# An antibody Fv against an Ig-like domain protein from Epibacterium ulvae

An arginine on a loop just past a short helix marks this site on the target, an Ig-like domain-containing protein from Epibacterium ulvae. The binder is an antibody Fv. All structures and binding outcomes here come from a prediction model, not from measurement.

Target sequence: MKKLFLATVLVISSVAAAQSETYRCKFHDPGRYNTIPKEVLVKVAPNNAGAEVVDPILLSERQAPKAARFVDNNSKLLRVRWRVDGATFRGGAKSDMDFSMVYRKARNRASITLTIANFDNTDSGTGHCVLE

Starting Fv: VH: QVQLQQSGPEDVKPGASVKISCKASGYDFTKDFGVINWVKQSPGKGLEWLAHILSFIITEYNPSLKSRATLTVDKSSSTVYLELRSLTSEDSSVYYCARNAFIKGSSIMAYWGQGTTVTVSS VL: DIVMTQTPSSLPVSLGDQASISCRSSQSENGLILFSPVEWYLQKPGQSPKLLIYKNSNRLSGVPDRFSGSGSGTDFTLKISRVEAEDLGIYYCFQASYGSMTFGAGTKLELK

Modelled complex:
């Protein structure tokens, strides 16, 4: 009696919720005011539990990595917001820098915007990300 | 207690390359956002910041290196390597690595290696 | 690039003297962000640099309170109220600014 065993191909789907993900995002243009970072690292916890952000602007401002003020990570996009606290601007004024980034995964396109509290100034850039 | 251990002294010829190491230990390996800096000290001169690597991923270099430097990592041993190419006598220096601490929201070079002496001689 | 002009280059003292070291950053007027905090480092003979002061005036844990930092904008000062033998060495100021990391040339604190 010979039984033919069909080899079951086990397709193991990766579940993003199992581990933290780190995105490296590069931006092509420093923006109008030279305030868009060349690169950003975003470490996202499973199930949108939180994110941490670090970039060369935070390092040059001698600030630690920032807990994201907002994160939404799903199969289609990663959206994250963070703040550089109390930067000193031309003329001696101090204000916070609020960054918002959207990474659209299917097209590998990231966009980033900066708004500066108490100022009308905005800056923006585009780029792409790699999952590390 | 974070510790940084650097590789030993190097004697090299002009035009050669050197690769020096900085091994980090005694910190929380669950945090990915470590910053390792390289700082040069030439004889009779002060300190010069050369480069850093963020989370073993993002590198920034002092333009004075003129693209002669490359930072690489071995994550399994928590080691960062500085490679310097096309060496001249002006590269004869002590090279320090330094790791940032994150204290009260600040990012500061709080932990320093012992230094690596590189001598470039014809 | 920021240039950090540190004075004096040499500061001879007697133990117990008050010491004052100045650091001035060059201005970069082309960017939107102008200033970052200053740090102060001490390098004793045969040793690696050690951080003393960060964010202009904050002492690192274990640094004696005879060390004080002050200043803002482009002018910064480190003071030692009563110099002790362990304070001798070379002091460096440091400023990061938007992709630039720059040390001062150093001040050698030494006995008369």
């Amino acid at each position: 009696m010979k039984k033919l065993f069909l080899a079951t191909v086990l397709v193991i789907s990766s579940v993003a919720a199992a581990q933290s993900e780190t995105y490296r995002c590069k931006f092509h243009d420093p923006g109008r005011y030279n305030t868009i970072p060349k690169e950003v690292l975003v470490k996202v916890a499973p199930n949108n539990a939180g994110a941490e952000v670090v970039d060369p602007i935070l390092l040059s401002e001698r600030q630690a990595p920032k807990a994201a003020r907002f994160v939404d990570n799903n199969s289609k996009l990663l959206r994250v917001r963070w703040r550089v606290d109390g930067a000193t601007f031309r003329g001696g004024a101090k204000s916070d820098m609020d960054f918002s980034m959207v990474y659209r995964k299917a097209r590998n396109r990231a966009s980033i915007t900066l708004t500066i509290a108490n100022f009308d100034n905005t800056d923006s850039g585009t780029g792409h990300c790699v999952l590390e | 207690q974070v510790q940084l251990q650097q590789s030993g002294p190097e004697d090299v010829k002009p035009g050669a390359s050197v690769k020096i190491s900085c091994k980090a230990s005694g910190y929380d390996f669950t945090k990915d956002f470590g910053v390792i800096n390289w700082v040069k000290q030439s004889p009779g001169k002060g300190l010069e910041w050369l480069a850093h690597i963020l989370s073993f991923i993002i590198t920034e270099y002092n333009p004075s290196l003129k693209s002669r430097a490359t930072l690489t990592v071995d994550k399994s041993s928590s080691t960062v390597y500085l490679e310097l190419r096309s060496l001249t006598s002006e590269d004869s220096s002590v090279y320090y690595c330094a790791r940032n601490a994150f204290i009260k929201g600040s990012s500061i070079m709080a932990y320093w290696g012992q230094g690596t002496t590189v001598t470039v001689s014809s | 690039d920021i240039v950090m002009t540190q004075t004096p280059s040499s500061l001879p003292v007697s133990l117990g003297d008050q010491a004052s070291i100045s650091c001035r950053s060059s201005q970069s007027e082309n960017g939107l962000i102008l200033f970052s905090p200053v740090e102060w480092y001490l390098q004793k003979p045969g040793q690696s640099p050690k951080l003393l002061i960060y964010k202009n005036s904050n002492r690192l844990s274990g640094v004696p309170d005879r060390f004080s930092g002050s200043g803002s904008g482009t002018d910064f000062t480190l003071k030692i109220s009563r110099v002790e033998a362990e304070d001798l060495g070379i002091y460096y100021c440091f400023q990061a600014s938007y992709g630039s990391m720059t040390f001062g040339a150093g001040t050698k604190l030494e006995l008369k």

Binder residues carry HC (heavy chain) or LC (light chain), and unprefixed residues belong to the target. Numbering is sequential along each chain, not by an antibody scheme. The arginine, R62, initially forms a salt bridge with LC E39. Each candidate is built on the incumbent, the best design so far, and compared with it.

## The two flanks of the site

The first candidate combines HC I58->M in CDR-H2 with LC I33->L in CDR-L1. The original isoleucines touch target E39 and L41, and target F89, respectively. Predicted affinity rises sharply, and this design becomes the incumbent. HC M58 also reaches P56, while LC L33 forms a backbone hydrogen bond with R90. Longer reach and removal of beta-branching may both help, but their contributions cannot be separated.

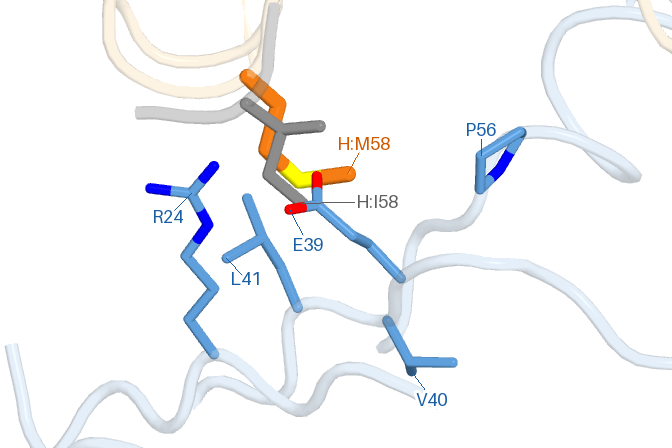
HC I58->M near target E39, L41 and P56, with the old side chain gray, the new one orange and target residues blue. These views use one predicted model apiece and draw its polar contacts as dashes; the text counts only contacts that most of the models share.

## The light chain along the helix and R62

LC E29->V is paired with LC M101->Y. The glutamate lies against target R90, and the CDR-L3 methionine grazes L59 and R62. The pair is predicted to impair binding severely, and the model cannot place the Fv reliably. Lost charge complementarity or a crowded ring could be responsible.

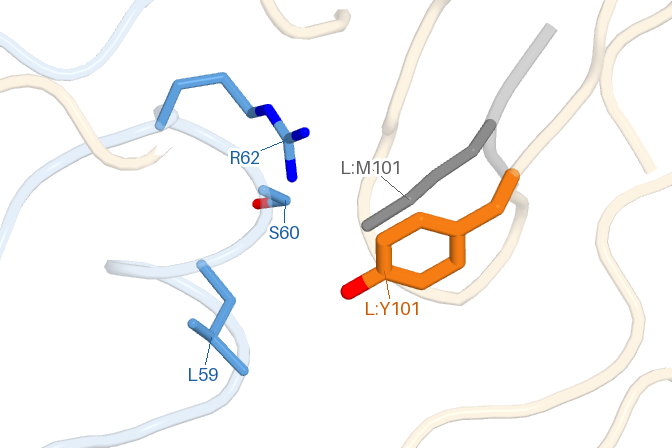
LC M101->Y with target L59, S60 and R62.

LC P37->I replaces a CDR-L1 proline that brushes target E61 and T88. This candidate is far inferior by the score. The isoleucine gains contact with E61 and R62, but the hydrogen bonds from LC Q27 to G91 and LC L33 to R90 disappear. Proline probably holds the loop in a useful shape.

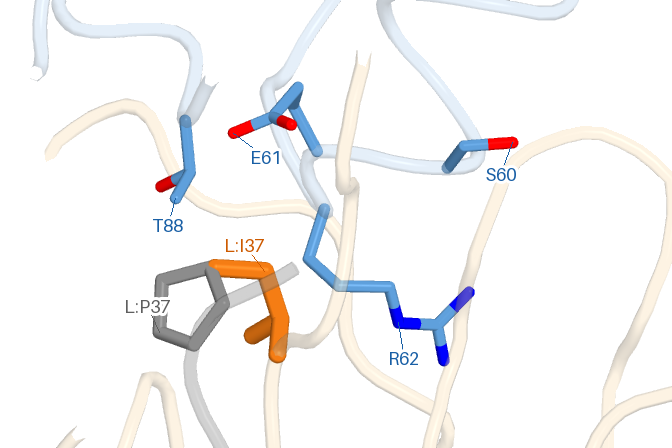
LC P37->I with target E61, R62 and T88.

In CDR-L3, LC A96->E alters a small residue resting against target S60. The mutation is predicted to be strongly deleterious, and no dependable complex emerges. Although R62 is nearby, a carboxylate likely lacks room against the helix and would be costly to bury.

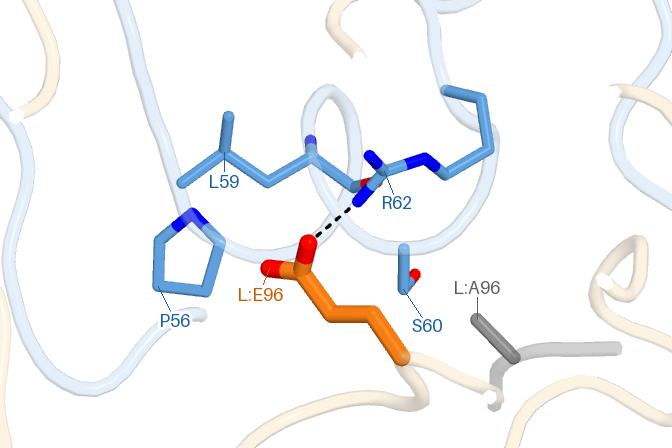
LC A96->E with target L59, S60 and R62.

## CDR-H1 and the strand face

HC F33->G removes a ring that spans target L41, K43, E52, V54 and P65. Predicted affinity falls steeply, and the binding mode becomes uncertain. Glycine presumably leaves this broad patch uncovered while also loosening CDR-H1.

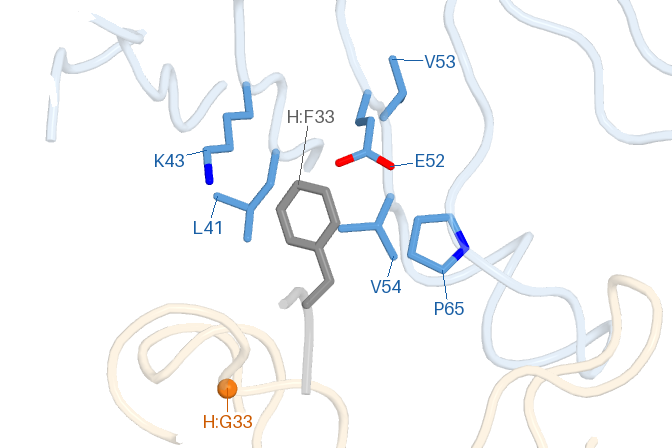
HC F33->G, laid onto the earlier pose, with target L41, K43, E52, V54 and P65.

## The CDR3 loops

HC N100->D and LC M101->Q both change residues at the fringe of target R62, with the methionine also skimming L59. The candidate is predicted to bind much worse and has no reliable placement. Either mutation could disturb packing between the antibody's own loops, so the effect of an extra acid near R62 remains unresolved.

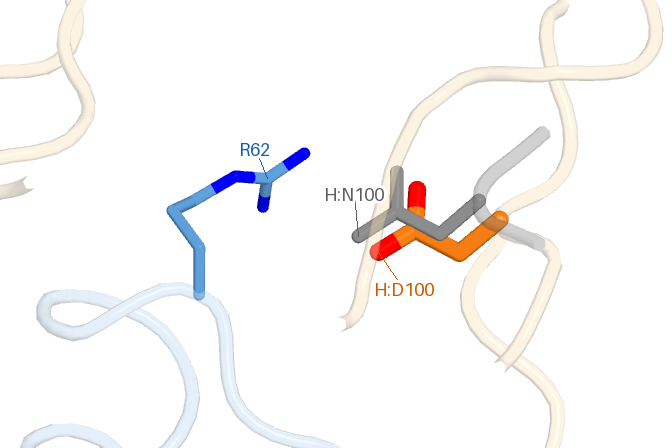
HC N100->D with target R62.

LC Y98->L replaces a tyrosine that contacts target P56 and I57 and hydrogen-bonds to the K38 backbone. It is predicted to improve binding and joins the incumbent. Leucine keeps the I57 contact and gives up the hydrogen bond. A compact aliphatic group may fit the nonpolar start of the helix more easily than a phenol.

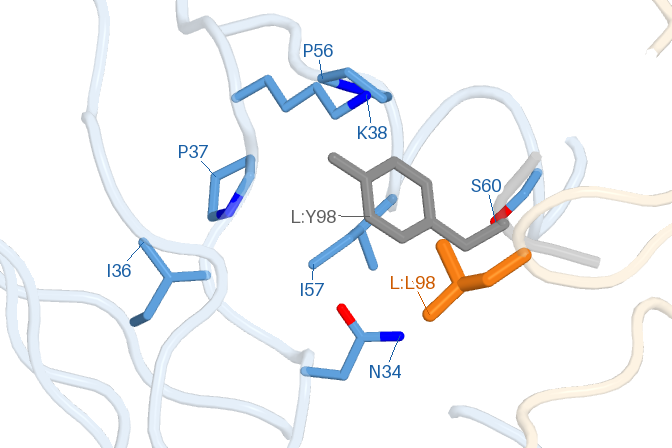
LC Y98->L with target K38, P56 and I57.

HC S107->G changes a CDR-H3 serine that touches target Q63 and shares a backbone hydrogen bond with R62. The result is markedly inferior by the score, with no trustworthy docked structure. Glycine could make the same backbone bond, so added flexibility or loss of the side chain is the likelier cause.

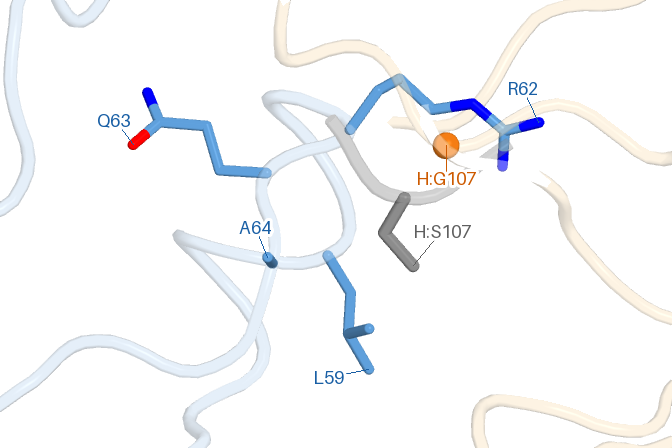
HC S107->G with target R62, Q63 and A64.

HC S107->A changes the same serine beside R62 and Q63, together with LC G31->K at a glycine that only skirts R90. Predicted affinity drops greatly, and the model again settles on no clear pose. The missing hydroxyl may matter, as may a positive charge near R90.

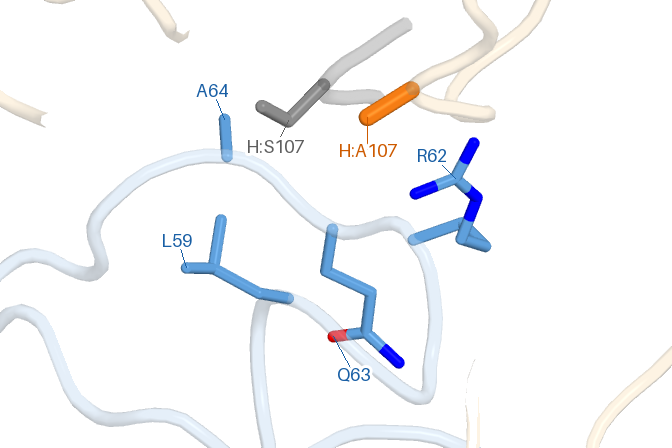
HC S107->A with target R62, Q63 and A64.

## CDR-L1 beside R90

LC S28->R accompanies LC N30->R. The serine makes a hydrogen bond with target R90 through the backbone, and the asparagine contacts R90 lightly. Together they are predicted to be highly deleterious. LC R28 finds no lasting partner, LC R30 merely grazes N34, and the LC Q27 bond to G91 is lost. Repulsion from R90 is a plausible explanation.

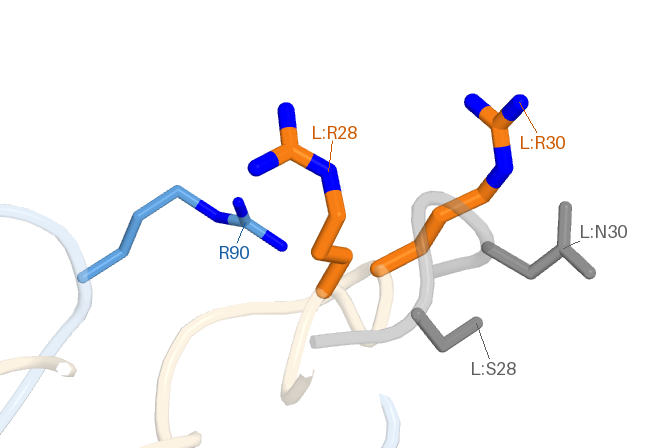
LC S28->R and LC N30->R with target R90, the old binder laid onto the new pose.

## CDR-H3 and the heavy-chain contacts around L41

HC G105->S adds a side chain where the CDR-H3 backbone hydrogen-bonds to that of target A64. The candidate is predicted to bind far worse. That bond survives, but HC L54 loses L59 and the CDR-L1 hydrogen bonds rearrange. Local contacts do not explain the result, although the turn may need a conformation that favors glycine.

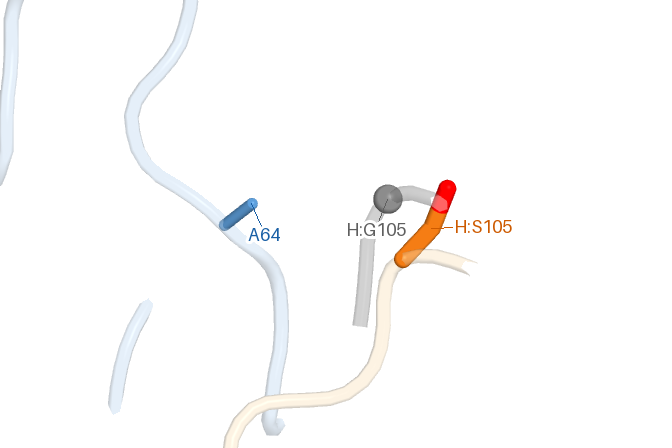
HC G105->S with target A64.

HC V35->M and HC M58->K alter a valine marginally touching target L59 and the methionine covering E39, L41 and P56. Predicted affinity falls substantially. The Fv shifts: HC K58 has no stable contact, HC M35 only brushes L59 and A64, and HC F33 loses L41, E52 and V54. Charge near L41 or extra bulk near L59 may displace the heavy chain.

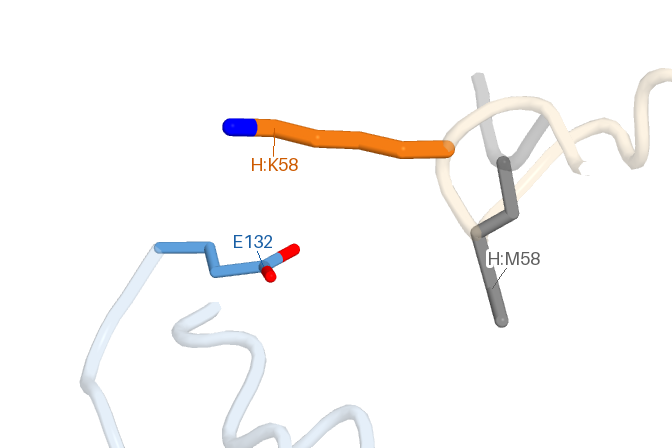
HC M58->K with target E132, the old binder laid onto the new pose.

HC L54->V shortens a CDR-H2 side chain lying against target L41, V54 and L59. This candidate is superior by the score and becomes the incumbent. Valine retains those partners, and HC F33 gains V53, although HC M58 loses P56. The smaller residue may let the neighboring ring settle more fully onto the strands.

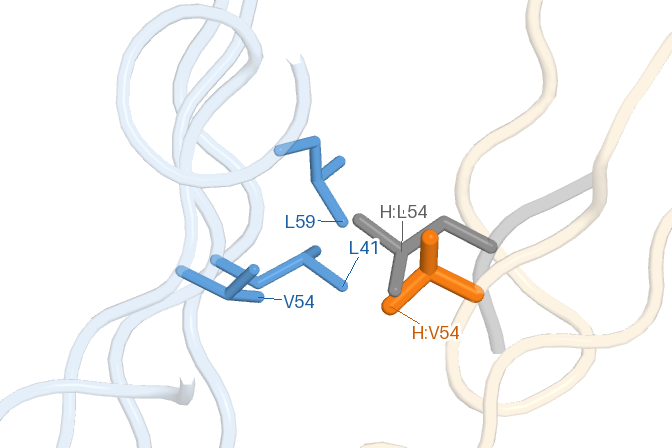
HC L54->V with target L41, V54 and L59.

## CDR-L1 along T88, F89 and R90

LC G31->I puts a branched side chain at the glycine bordering target R90. It is predicted to impair binding. Isoleucine still makes only glancing contact. LC L32 gains F89, but its hydrogen bond to R90 is lost, as is that from LC Q27 to G91, which suggests a distorted loop.

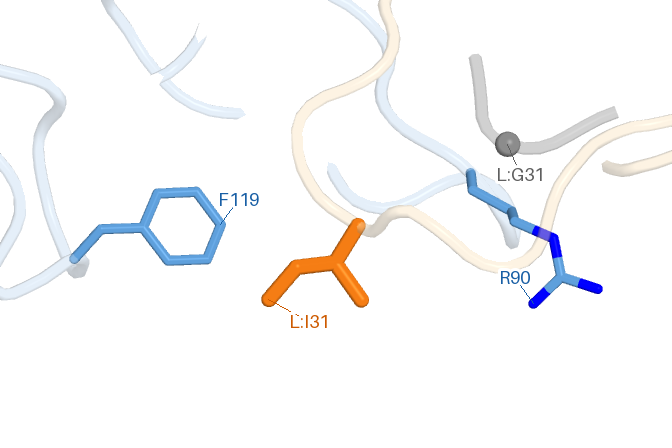
LC G31->I with target R90 and F119, the old binder laid onto the new pose.

HC S107->A, at the serine beside target R62 and Q63, is now combined with LC L34->V, at a leucine touching F89 and M97. The pair is far inferior by the score. HC A107 keeps the backbone bond to R62. LC V34 contacts F89 and R90 and hydrogen-bonds to the T88 backbone, but no longer reaches M97. HC H52 and HC V54 both lose L59. Lost hydrophobic contact may outweigh the new bonds, though neither mutation is isolated.

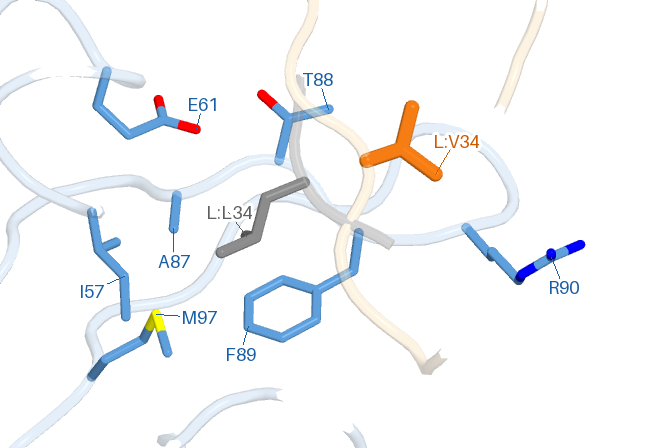
LC L34->V with target T88, F89, R90 and M97.

LC L33->S replaces a leucine that rests on target F89 and pairs with the R90 backbone. The mutation is predicted to be strongly deleterious. Serine keeps the backbone bond but loses F89, and new contacts from LC L32 to F89 and F119 apparently do not compensate. The position seems to need a nonpolar side chain.

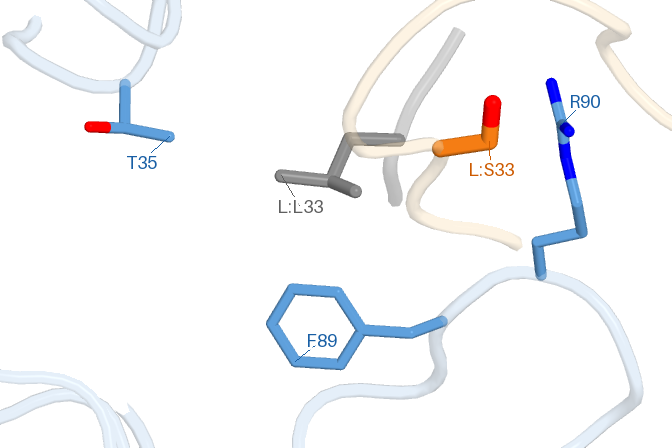
LC L33->S with target T35, F89 and R90.

## The resulting interface

The best design carries HC L54->V, HC I58->M, LC I33->L and LC Y98->L. It is predicted to bind far better than the starting Fv, and its interface is modelled with confidence.

Final Fv: VH: QVQLQQSGPEDVKPGASVKISCKASGYDFTKDFGVINWVKQSPGKGLEWLAHIVSFIMTEYNPSLKSRATLTVDKSSSTVYLELRSLTSEDSSVYYCARNAFIKGSSIMAYWGQGTTVTVSS VL: DIVMTQTPSSLPVSLGDQASISCRSSQSENGLLLFSPVEWYLQKPGQSPKLLIYKNSNRLSGVPDRFSGSGSGTDFTLKISRVEAEDLGIYYCFQASLGSMTFGAGTKLELK

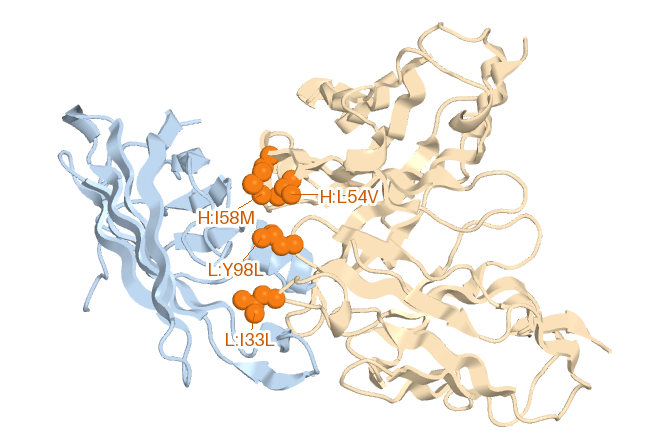
The final complex, with the target pale blue, the binder pale orange and side chains that differ from the start as orange spheres.

The predictions favor nonpolar coverage on both flanks of R62. On the heavy-chain side, the strand face around target L41 and V54 suits an aromatic ring at HC F33, a compact aliphatic residue at HC V54 and, less certainly, a flexible uncharged one at HC M58. On the light-chain side, LC L33 and LC L34 cover F89, LC L98 meets P56 and I57, and a small LC A96 fits against S60.

Polar contacts hold the center and the loop edges. The salt bridge from LC E39 to R62 persists, though no mutation tests it. HC G105 and HC S107 pair with the backbone of A64 and R62, while CDR-L1 follows the backbone of T88, R90 and G91.

The predictions favor keeping HC G105, HC S107, LC G31 and LC P37, which probably shape these loops. They disfavor removing the HC F33 ring, making LC L33 small and polar, or placing a bulky acid against S60. Paired mutations also caution against positive charge near R90 or L41 and against replacing LC M101.